# Editing a nanobody against a glutathione synthetase ATP-binding domain protein

The target is a prokaryotic glutathione synthetase ATP-binding domain-containing protein from Actinomycetes: MSGPELRFARAQARVGVGGVLASLPTRWVSHPSALADAAYKPRQITLLRRAGLAVPPTLITNSAAAVREFAADHGDLVVKPLAEPIVWEGGGESVVYTRRLTAADFADLSGVDATAHLFQQWQEKPRGEARVVAVGDQLFAVAIHAGSDAAYIDWRCDYDALTYEVIEVPDRVRAGILRYLQLAGLASSVFDFVIRPDGWTAYEANGAGTWGWLAEECQLPIAAAFADTLTKE

The starting nanobody, numbered sequentially along its chain: QVQLVETGGGLVQAGGSLRLSCATSGFFNDDLVLGWYRQAPGKERELVASIFYEFIVNYADSVKGRFTISRDNAKNTISLEMNSLKPDDTAVYYCNIRSIYDPGDSNWGQGTQVTVSS

Co-folded model of the target and the binder:
């Protein structure tokens, strides 16, 4: 088979695999109930830890005093949104990204007393962050390097400042990811880590996480991996 | 069937402190919400403090900064450290364990009386 014929045959296989995905109603990637459970932050954190993945010290509380005690134990903190619009006041929904707590914030934690917030120990990221797309036993990992201060805190704040590198997942992290999928009852998930030399620290596991832009940017065969999962027993 | 026994109640002057303890007959797991409730005469039972997953800690507005809930998995106990007590804290305090899957079907202790005099 010549080069042009081989490229044509590969293109037809991708279309045929897409058709197979659509025709397998009992083999969806992940069930909606498993996705809903995995989006719940307390369960997500618990399962990540049970899977043997390192997770930053975390506190969810409605008590300013508890936050101050937590900060005394763990140093600099970030505040993160819960997976839902629990953060209310001011009368409307807003998108809330990860934010580092400042001295001014500690002077006035009254917002915490009004509603529960999620706090985590701040993690320095000199080697960047990793997004890992897990599809069955196949892992696609991309290092994300922040080119701005906003992106260093939360890379979702400034996509234009990001650079990417395809990387391998360390064996211990791979084992933890596969165990997490088993515990969560998921066929696939997207994971966000801080890259560390002694092991990665997991921030998030999102069963419905987006990966298309990384697949395109980094030329990763993620769609083919989903097709493989649906055709395996 | 989990059994719960509260201890540590009593009479204390305003500004004083008490530490309530709840002994349980079962082991804790990650699916349990552990809590302290109280009921003053003529009032409904209200949540005072709860702890879930060891890292989700919530308090009623009236006790924030004064009370601290904790759990000891090795001893199967739930504690409530109460500081800066006020006469309005006078109530019967109940320990509670419930599953996140069926919060209406929960286990209660017999209660312990806390009385704060002015």
């Amino acid at each position: 088979m010549s080069g042009p014929e081989l490229r044509f045959a590969r293109a037809q296989a991708r279309v045929g695999v897409g058709g197979v995905l659509a025709s397998l109603p009992t083999r969806w990637v992940s069930h909606p109930s498993a996705l809903a459970d995995a989006a719940y932050k307390p369960r997500q954190i618990t399962l990540l830890r049970r899977a043997g993945l390192a997770v930053p010290p975390t506190l969810i509380t409605n008590s300013a005093a508890a936050v101050r005690e937590f900060a005394a134990d763990h140093g600099d903190l970030v505040v993160k949104p819960l997976a839902e619009p629990i953060v209310w006041e001011g009368g409307g929904e807003s998108v809330v990204y990860t934010r580092r707590l400042t001295a001014a914030d500690f002077a006035d934690l009254s917002g915490v007393d009004a509603t529960a917030h999620l706090f985590q120990q701040w993690q320095e990221k000199p080697r960047g962050e990793a997004r890992v797309v897990a599809v069955g036993d196949q892992l696609f990992a991309v290092a994300i390097h922040a080119g701005s201060d906003a992106a260093y805190i939360d890379w979702r704040c400034d996509y234009d400042a990001l650079t990417y590198e395809v990387i391998e997942v360390p064996d211990r992290v791979r084992a933890g990811i596969l165990r997490y999928l088993q515990l969560a009852g998921l066929a696939s998930s997207v994971f966000d880590f801080v890259i560390r030399p002694d092991g990665w620290t997991a921030y998030e596991a999102n069963g419905a996480g987006t990966w298309g832009w990384l697949a395109e940017e980094c030329q990763l065969p993620i769609a083919a991996a989903f097709a493989d999962t649906l055709t395996k027993e | 069937q989990v059994q719960l026994v509260e201890t540590g109640g009593g009479l204390v002057q305003a500004g004083g402190s008490l530490r309530l303890s709840c002994a349980t007959s079962g082991f804790f797991n990650d699916d349990l919400v552990l809590g302290w409730y109280r009921q003053a005469p003529g009032k409904e039972r209200e949540l005072v403090a709860s702890i879930f997953y060891e890292f989700i800690v919530n308090y009623a507005d009236s006790v924030k900064g004064r009370f601290t809930i904790s759990r000891d998995n090795a001893k199967n106990t739930i504690s409530l450290e109460m500081n800066s007590l006020k006469p309005d804290d006078t109530a019967v305090y109940y320990c509670n364990i419930r599953s996140i899957y069926d919060p209406g079907d929960s286990n209660w202790g017999q209660g312990t009386q806390v009385t704060v005099s002015s």

All structures and changes in binding described here are computed, not measured.

## F55→S

If I introduce F55→S, does binding go down? Yes, it is predicted to drop. In the starting binder, this CDR2 phenylalanine rests against target P42, I45, T58 and I60, and its backbone hydrogen-bonds to that of I60. The mutant has no reliable pose. Small, polar serine probably cannot cover this largely hydrophobic patch.

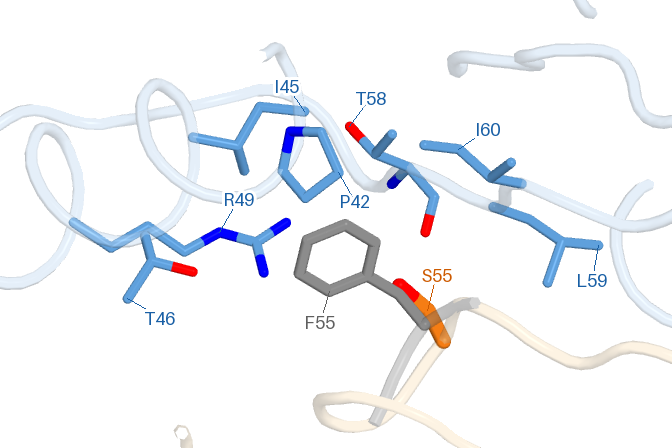
F55→S overlaid on the earlier pose near target P42, I45 and I60, with the old side chain gray, the new one orange and target residues blue. In every panel, a dashed line is a polar contact in that particular model; some don't hold up in repeat predictions, and the text doesn't count them.

## F55→L

Is F55→L worth synthesizing for tighter binding? No, it is expected to bind worse. Leucine keeps the hydrophobic character, yet this mutant cannot be placed with confidence either. The patch seems to need the size or flat shape of phenylalanine, so the starting design remains the current lead.

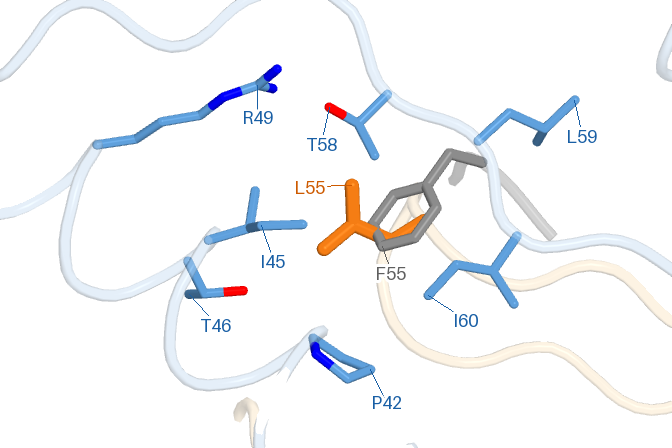
F55→L near target P42, I45, T58 and I60.

## V57→L

Does the binder hold the target better with V57→L? Yes, the prediction improves, and this becomes the current lead. In CDR2, valine makes only backbone hydrogen bonds, to target I60 and T61. Leucine keeps them, adds one to the backbone of target N62 and reaches target L59, plausibly a useful hydrophobic contact. The pose shifts, and binder N58 also hydrogen-bonds to N62.

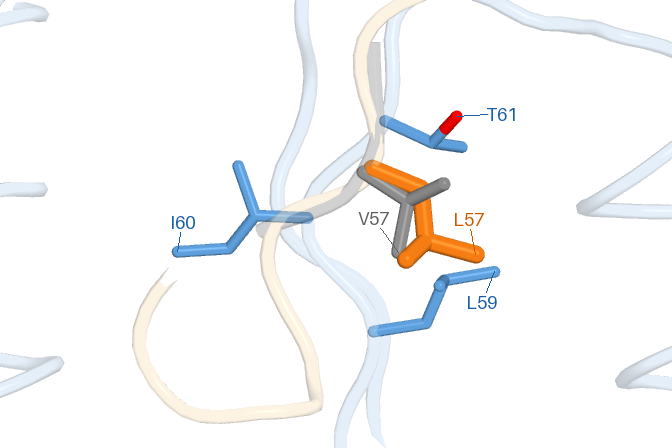
V57→L beside target L59, I60 and T61, with the old binder overlaid on the new pose.

## F52→G + N58→T

Does F52→G + N58→T reduce binding? Yes, the predicted drop is large, and the lead stands. In the binder's CDR2, F52 has no consistent target contact, while N58 touches target W28 and hydrogen-bonds to N62. The mutant yields no trustworthy pose. Glycine may loosen the loop, or threonine may fit poorly, but the effects cannot be separated.

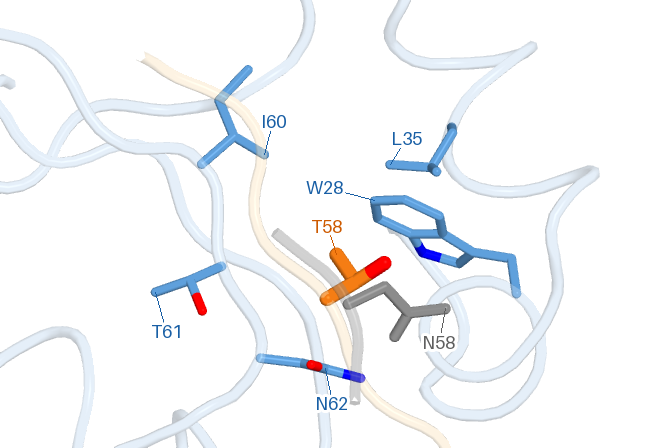
N58→T near target W28, T61 and N62.

## N58→G + Y59→F

Should I make N58→G + Y59→F for tighter binding? No, it is predicted to bind worse. Glycine only grazes target W28 and N62. Phenylalanine keeps tyrosine's backbone bond to N62 but loses target S63.

The binder shifts, gaining contacts that include a salt bridge from its D31 to target R43. However, binder F55 loses its backbone bond to target I60, and binder I56 leaves P42 and I60. The gains apparently cannot make up for a disturbed CDR2.

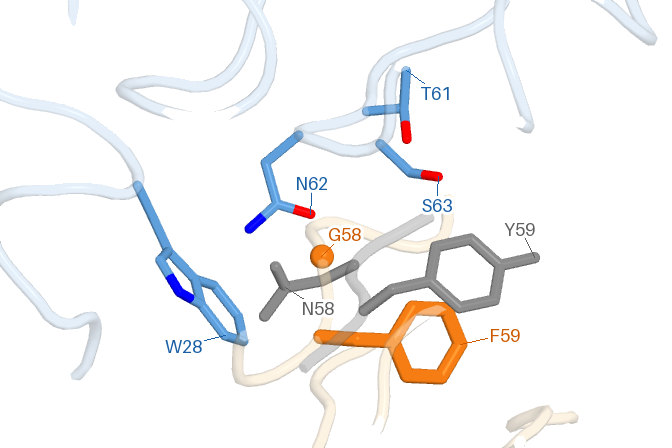
N58→G + Y59→F near target W28, N62 and S63.

## L57→F

Does L57→F improve binding? No, it is modelled as about the same, so leucine stays. Despite a shifted pose, phenylalanine keeps the contact with target L59 and the backbone bonds to I60, T61 and N62. The ring seems to fit without adding anything.

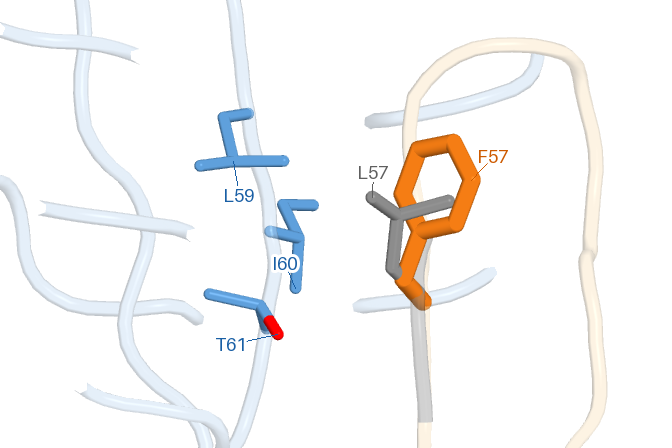
L57→F beside target L59, I60 and T61.

## Y53→A

If I introduce Y53→A, does binding fall? No, it holds steady in the prediction, and the lead is unchanged. This CDR2 tyrosine lies against target P42, R43 and T46, whereas alanine, in a shifted pose, just brushes T46 and R49. The ring evidently contributes less than its contacts suggest.

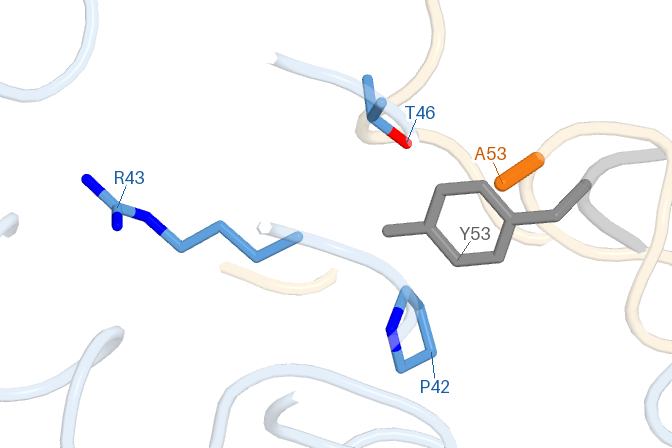
Y53→A near target P42, R43 and T46.

## N58→M

Is N58→M worth synthesizing? Yes, likely so: predicted binding improves, and it becomes the current lead. Asparagine touches target W28 and hydrogen-bonds to N62. With the pose shifted, methionine instead settles against target T61, N62 and A116. Its long, flexible, nonpolar side chain may gain more from packing than asparagine does from its hydrogen bond.

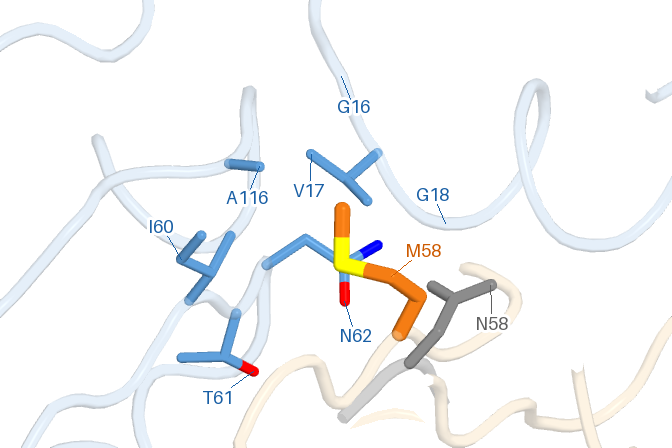
N58→M near target T61, N62 and A116.

## Y53→H + F55→Y

Is binding better with Y53→H + F55→Y? No, it is computed to be worse, so neither edit is kept. Histidine loses target P42 and scarcely reaches T46. The new tyrosine keeps target I45 and the backbone bond to I60, but in the shifted pose it trades P42 and T58 for packing and a hydrogen bond with R49. Since position 53 tolerates alanine, the added hydroxyl at 55 is the likelier cause, though it is not tested alone.

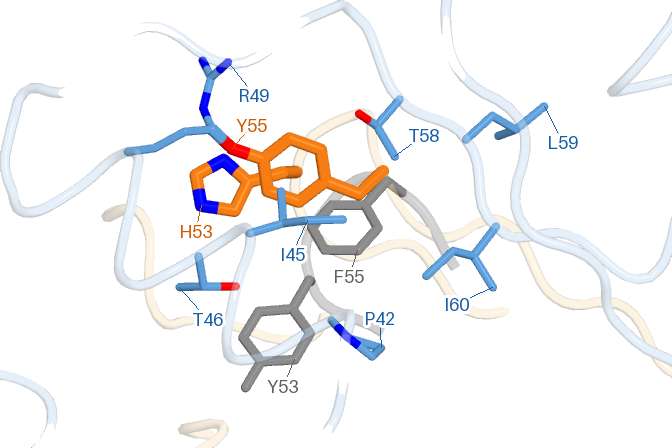
Y53→H + F55→Y near target P42, I45, T46 and R49.

## S50→T

Does S50→T weaken binding? No, predicted binding holds steady, and serine stays. Neither residue makes a lasting target contact from this CDR2 position here, so the extra methyl group appears to have little to act on.

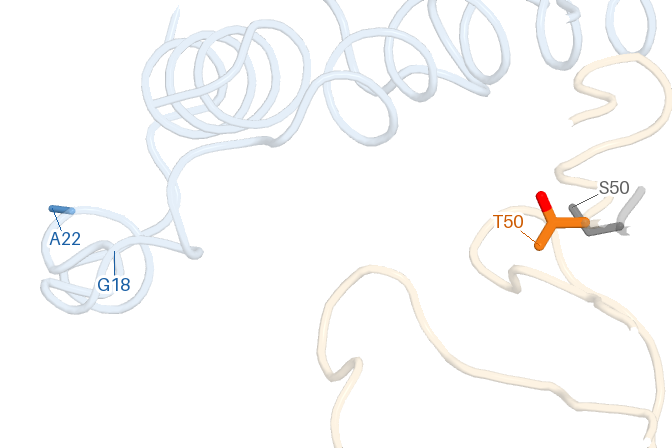
S50→T with target G18 and A22.

## F52→I + R98→H

Is F52→I + R98→H worth making? Yes, probably: it is expected to bind better, and both edits enter the current lead. Neither residue at binder position 52 touches the target consistently. In CDR3, arginine hydrogen-bonds to the backbone of target S23 and rests on P25, contacts that histidine gives up.

The pose shifts, bringing binder framework residue L47 against target W28. That may help, but the edited residues' contacts do not explain the gain, and neither edit can be credited alone.

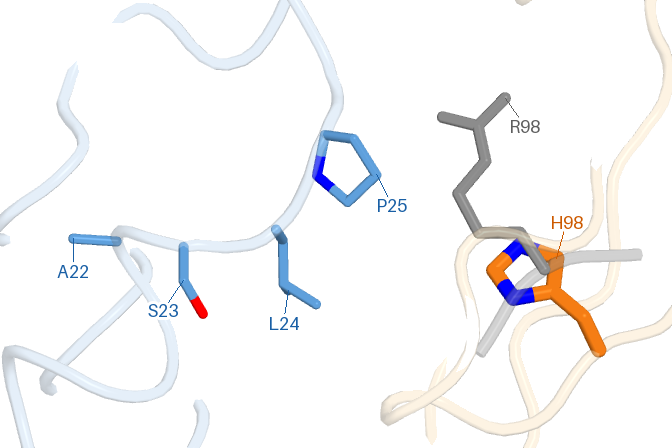
R98→H near target S23 and P25.

## I56→R

Does the binder do better with I56→R? No, predicted binding is far worse, and isoleucine stays. Both side chains reach from CDR2 to target P42 and I60. The pose moves, however: binder Y53 gains target R43, while binder L47 and M58 both lose target W28, which they touch in the current lead. A long, charged side chain on this nonpolar surface may push the binder out of position.

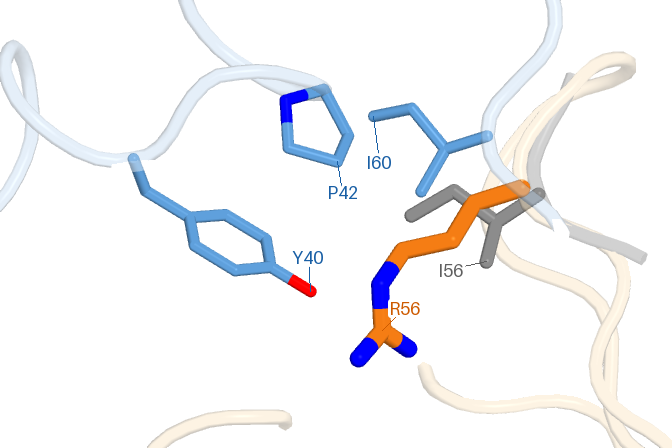
I56→R near target Y40, P42 and I60.

## M58→F + Y59→T

If I introduce M58→F + Y59→T, does binding go down? Yes, it drops sharply in the prediction, and the lead stands. Methionine nestles among target W28, T61, N62 and A116, while tyrosine touches S63 and bonds to N62 through its backbone. The mutant has no dependable pose. A rigid ring may not fit methionine's space, or threonine may be too short to replace tyrosine; either edit could be responsible.

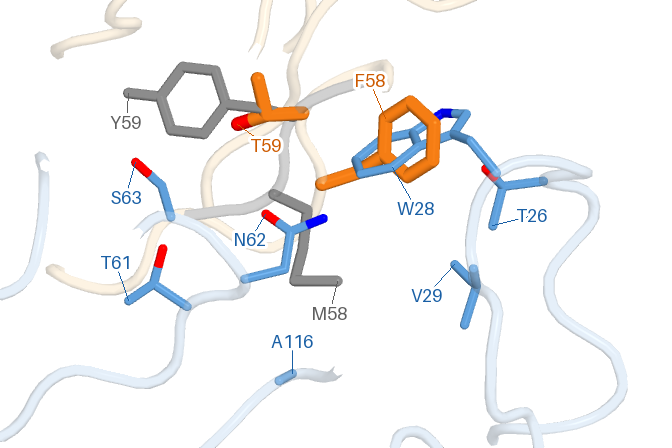
M58→F + Y59→T overlaid on the earlier pose near target W28, N62, S63 and A116.

## L57→I

Is L57→I worth synthesizing for tighter binding? Probably not; predicted binding looks unchanged, so leucine stays. Isoleucine preserves the contact with target L59 and the backbone bonds to I60 and T61, while a shift brings binder M58 against target V17. Reaching L59 seems to matter more than exact shape.

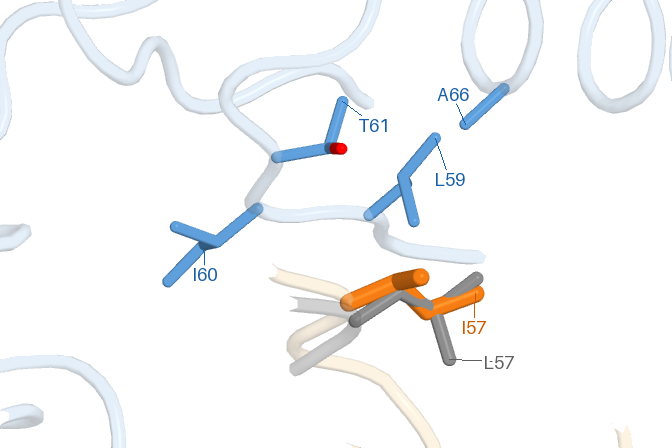
L57→I beside target L59, I60 and T61.

## What this target wants from a binder

The best design carries F52→I + V57→L + N58→M + R98→H: QVQLVETGGGLVQAGGSLRLSCATSGFFNDDLVLGWYRQAPGKERELVASIIYEFILMYADSVKGRFTISRDNAKNTISLEMNSLKPDDTAVYYCNIHSIYDPGDSNWGQGTQVTVSS

It is predicted to bind far better than the start, with moderate confidence in the modelled interface.

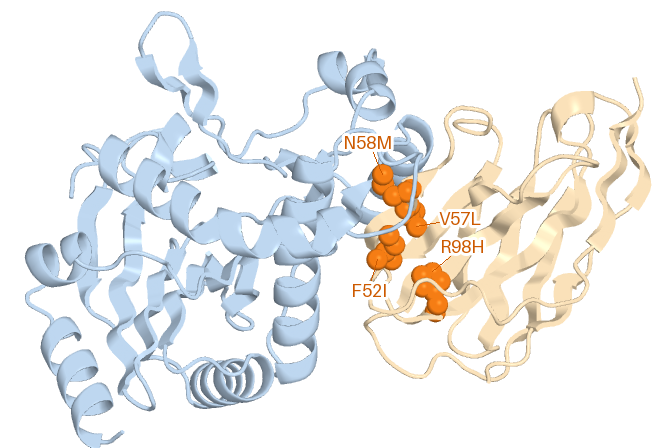
The final complex, with the target pale blue, the binder pale orange and side chains that differ from the start as orange spheres.

The predictions favor an interface carried by binder positions 55 to 59, whose backbone hydrogen-bonds along target I60 to N62. They favor phenylalanine at 55, against target P42, I45 and T58, and nonpolar isoleucine at 56, against P42 and I60. Position 57 suits a hydrophobic side chain that reaches target L59, whether leucine, isoleucine or phenylalanine. Flexible methionine suits 58, among target W28, T61, N62 and A116. Tyrosine is the safest choice at 59, although it is only replaced alongside other edits.

Around this core, binder D30 and E46 form salt bridges with target R50 and R27, and binder K64 hydrogen-bonds to the backbone of target N62 and D113, but no edit tests these. Binder positions 50 and 53 tolerate the single edits tried, and I52 and H98 are supported only as a pair.

The predictions argue against shrinking binder F55, putting arginine at 56, or accepting new polar contacts at the expense of CDR2's packing and backbone bonds.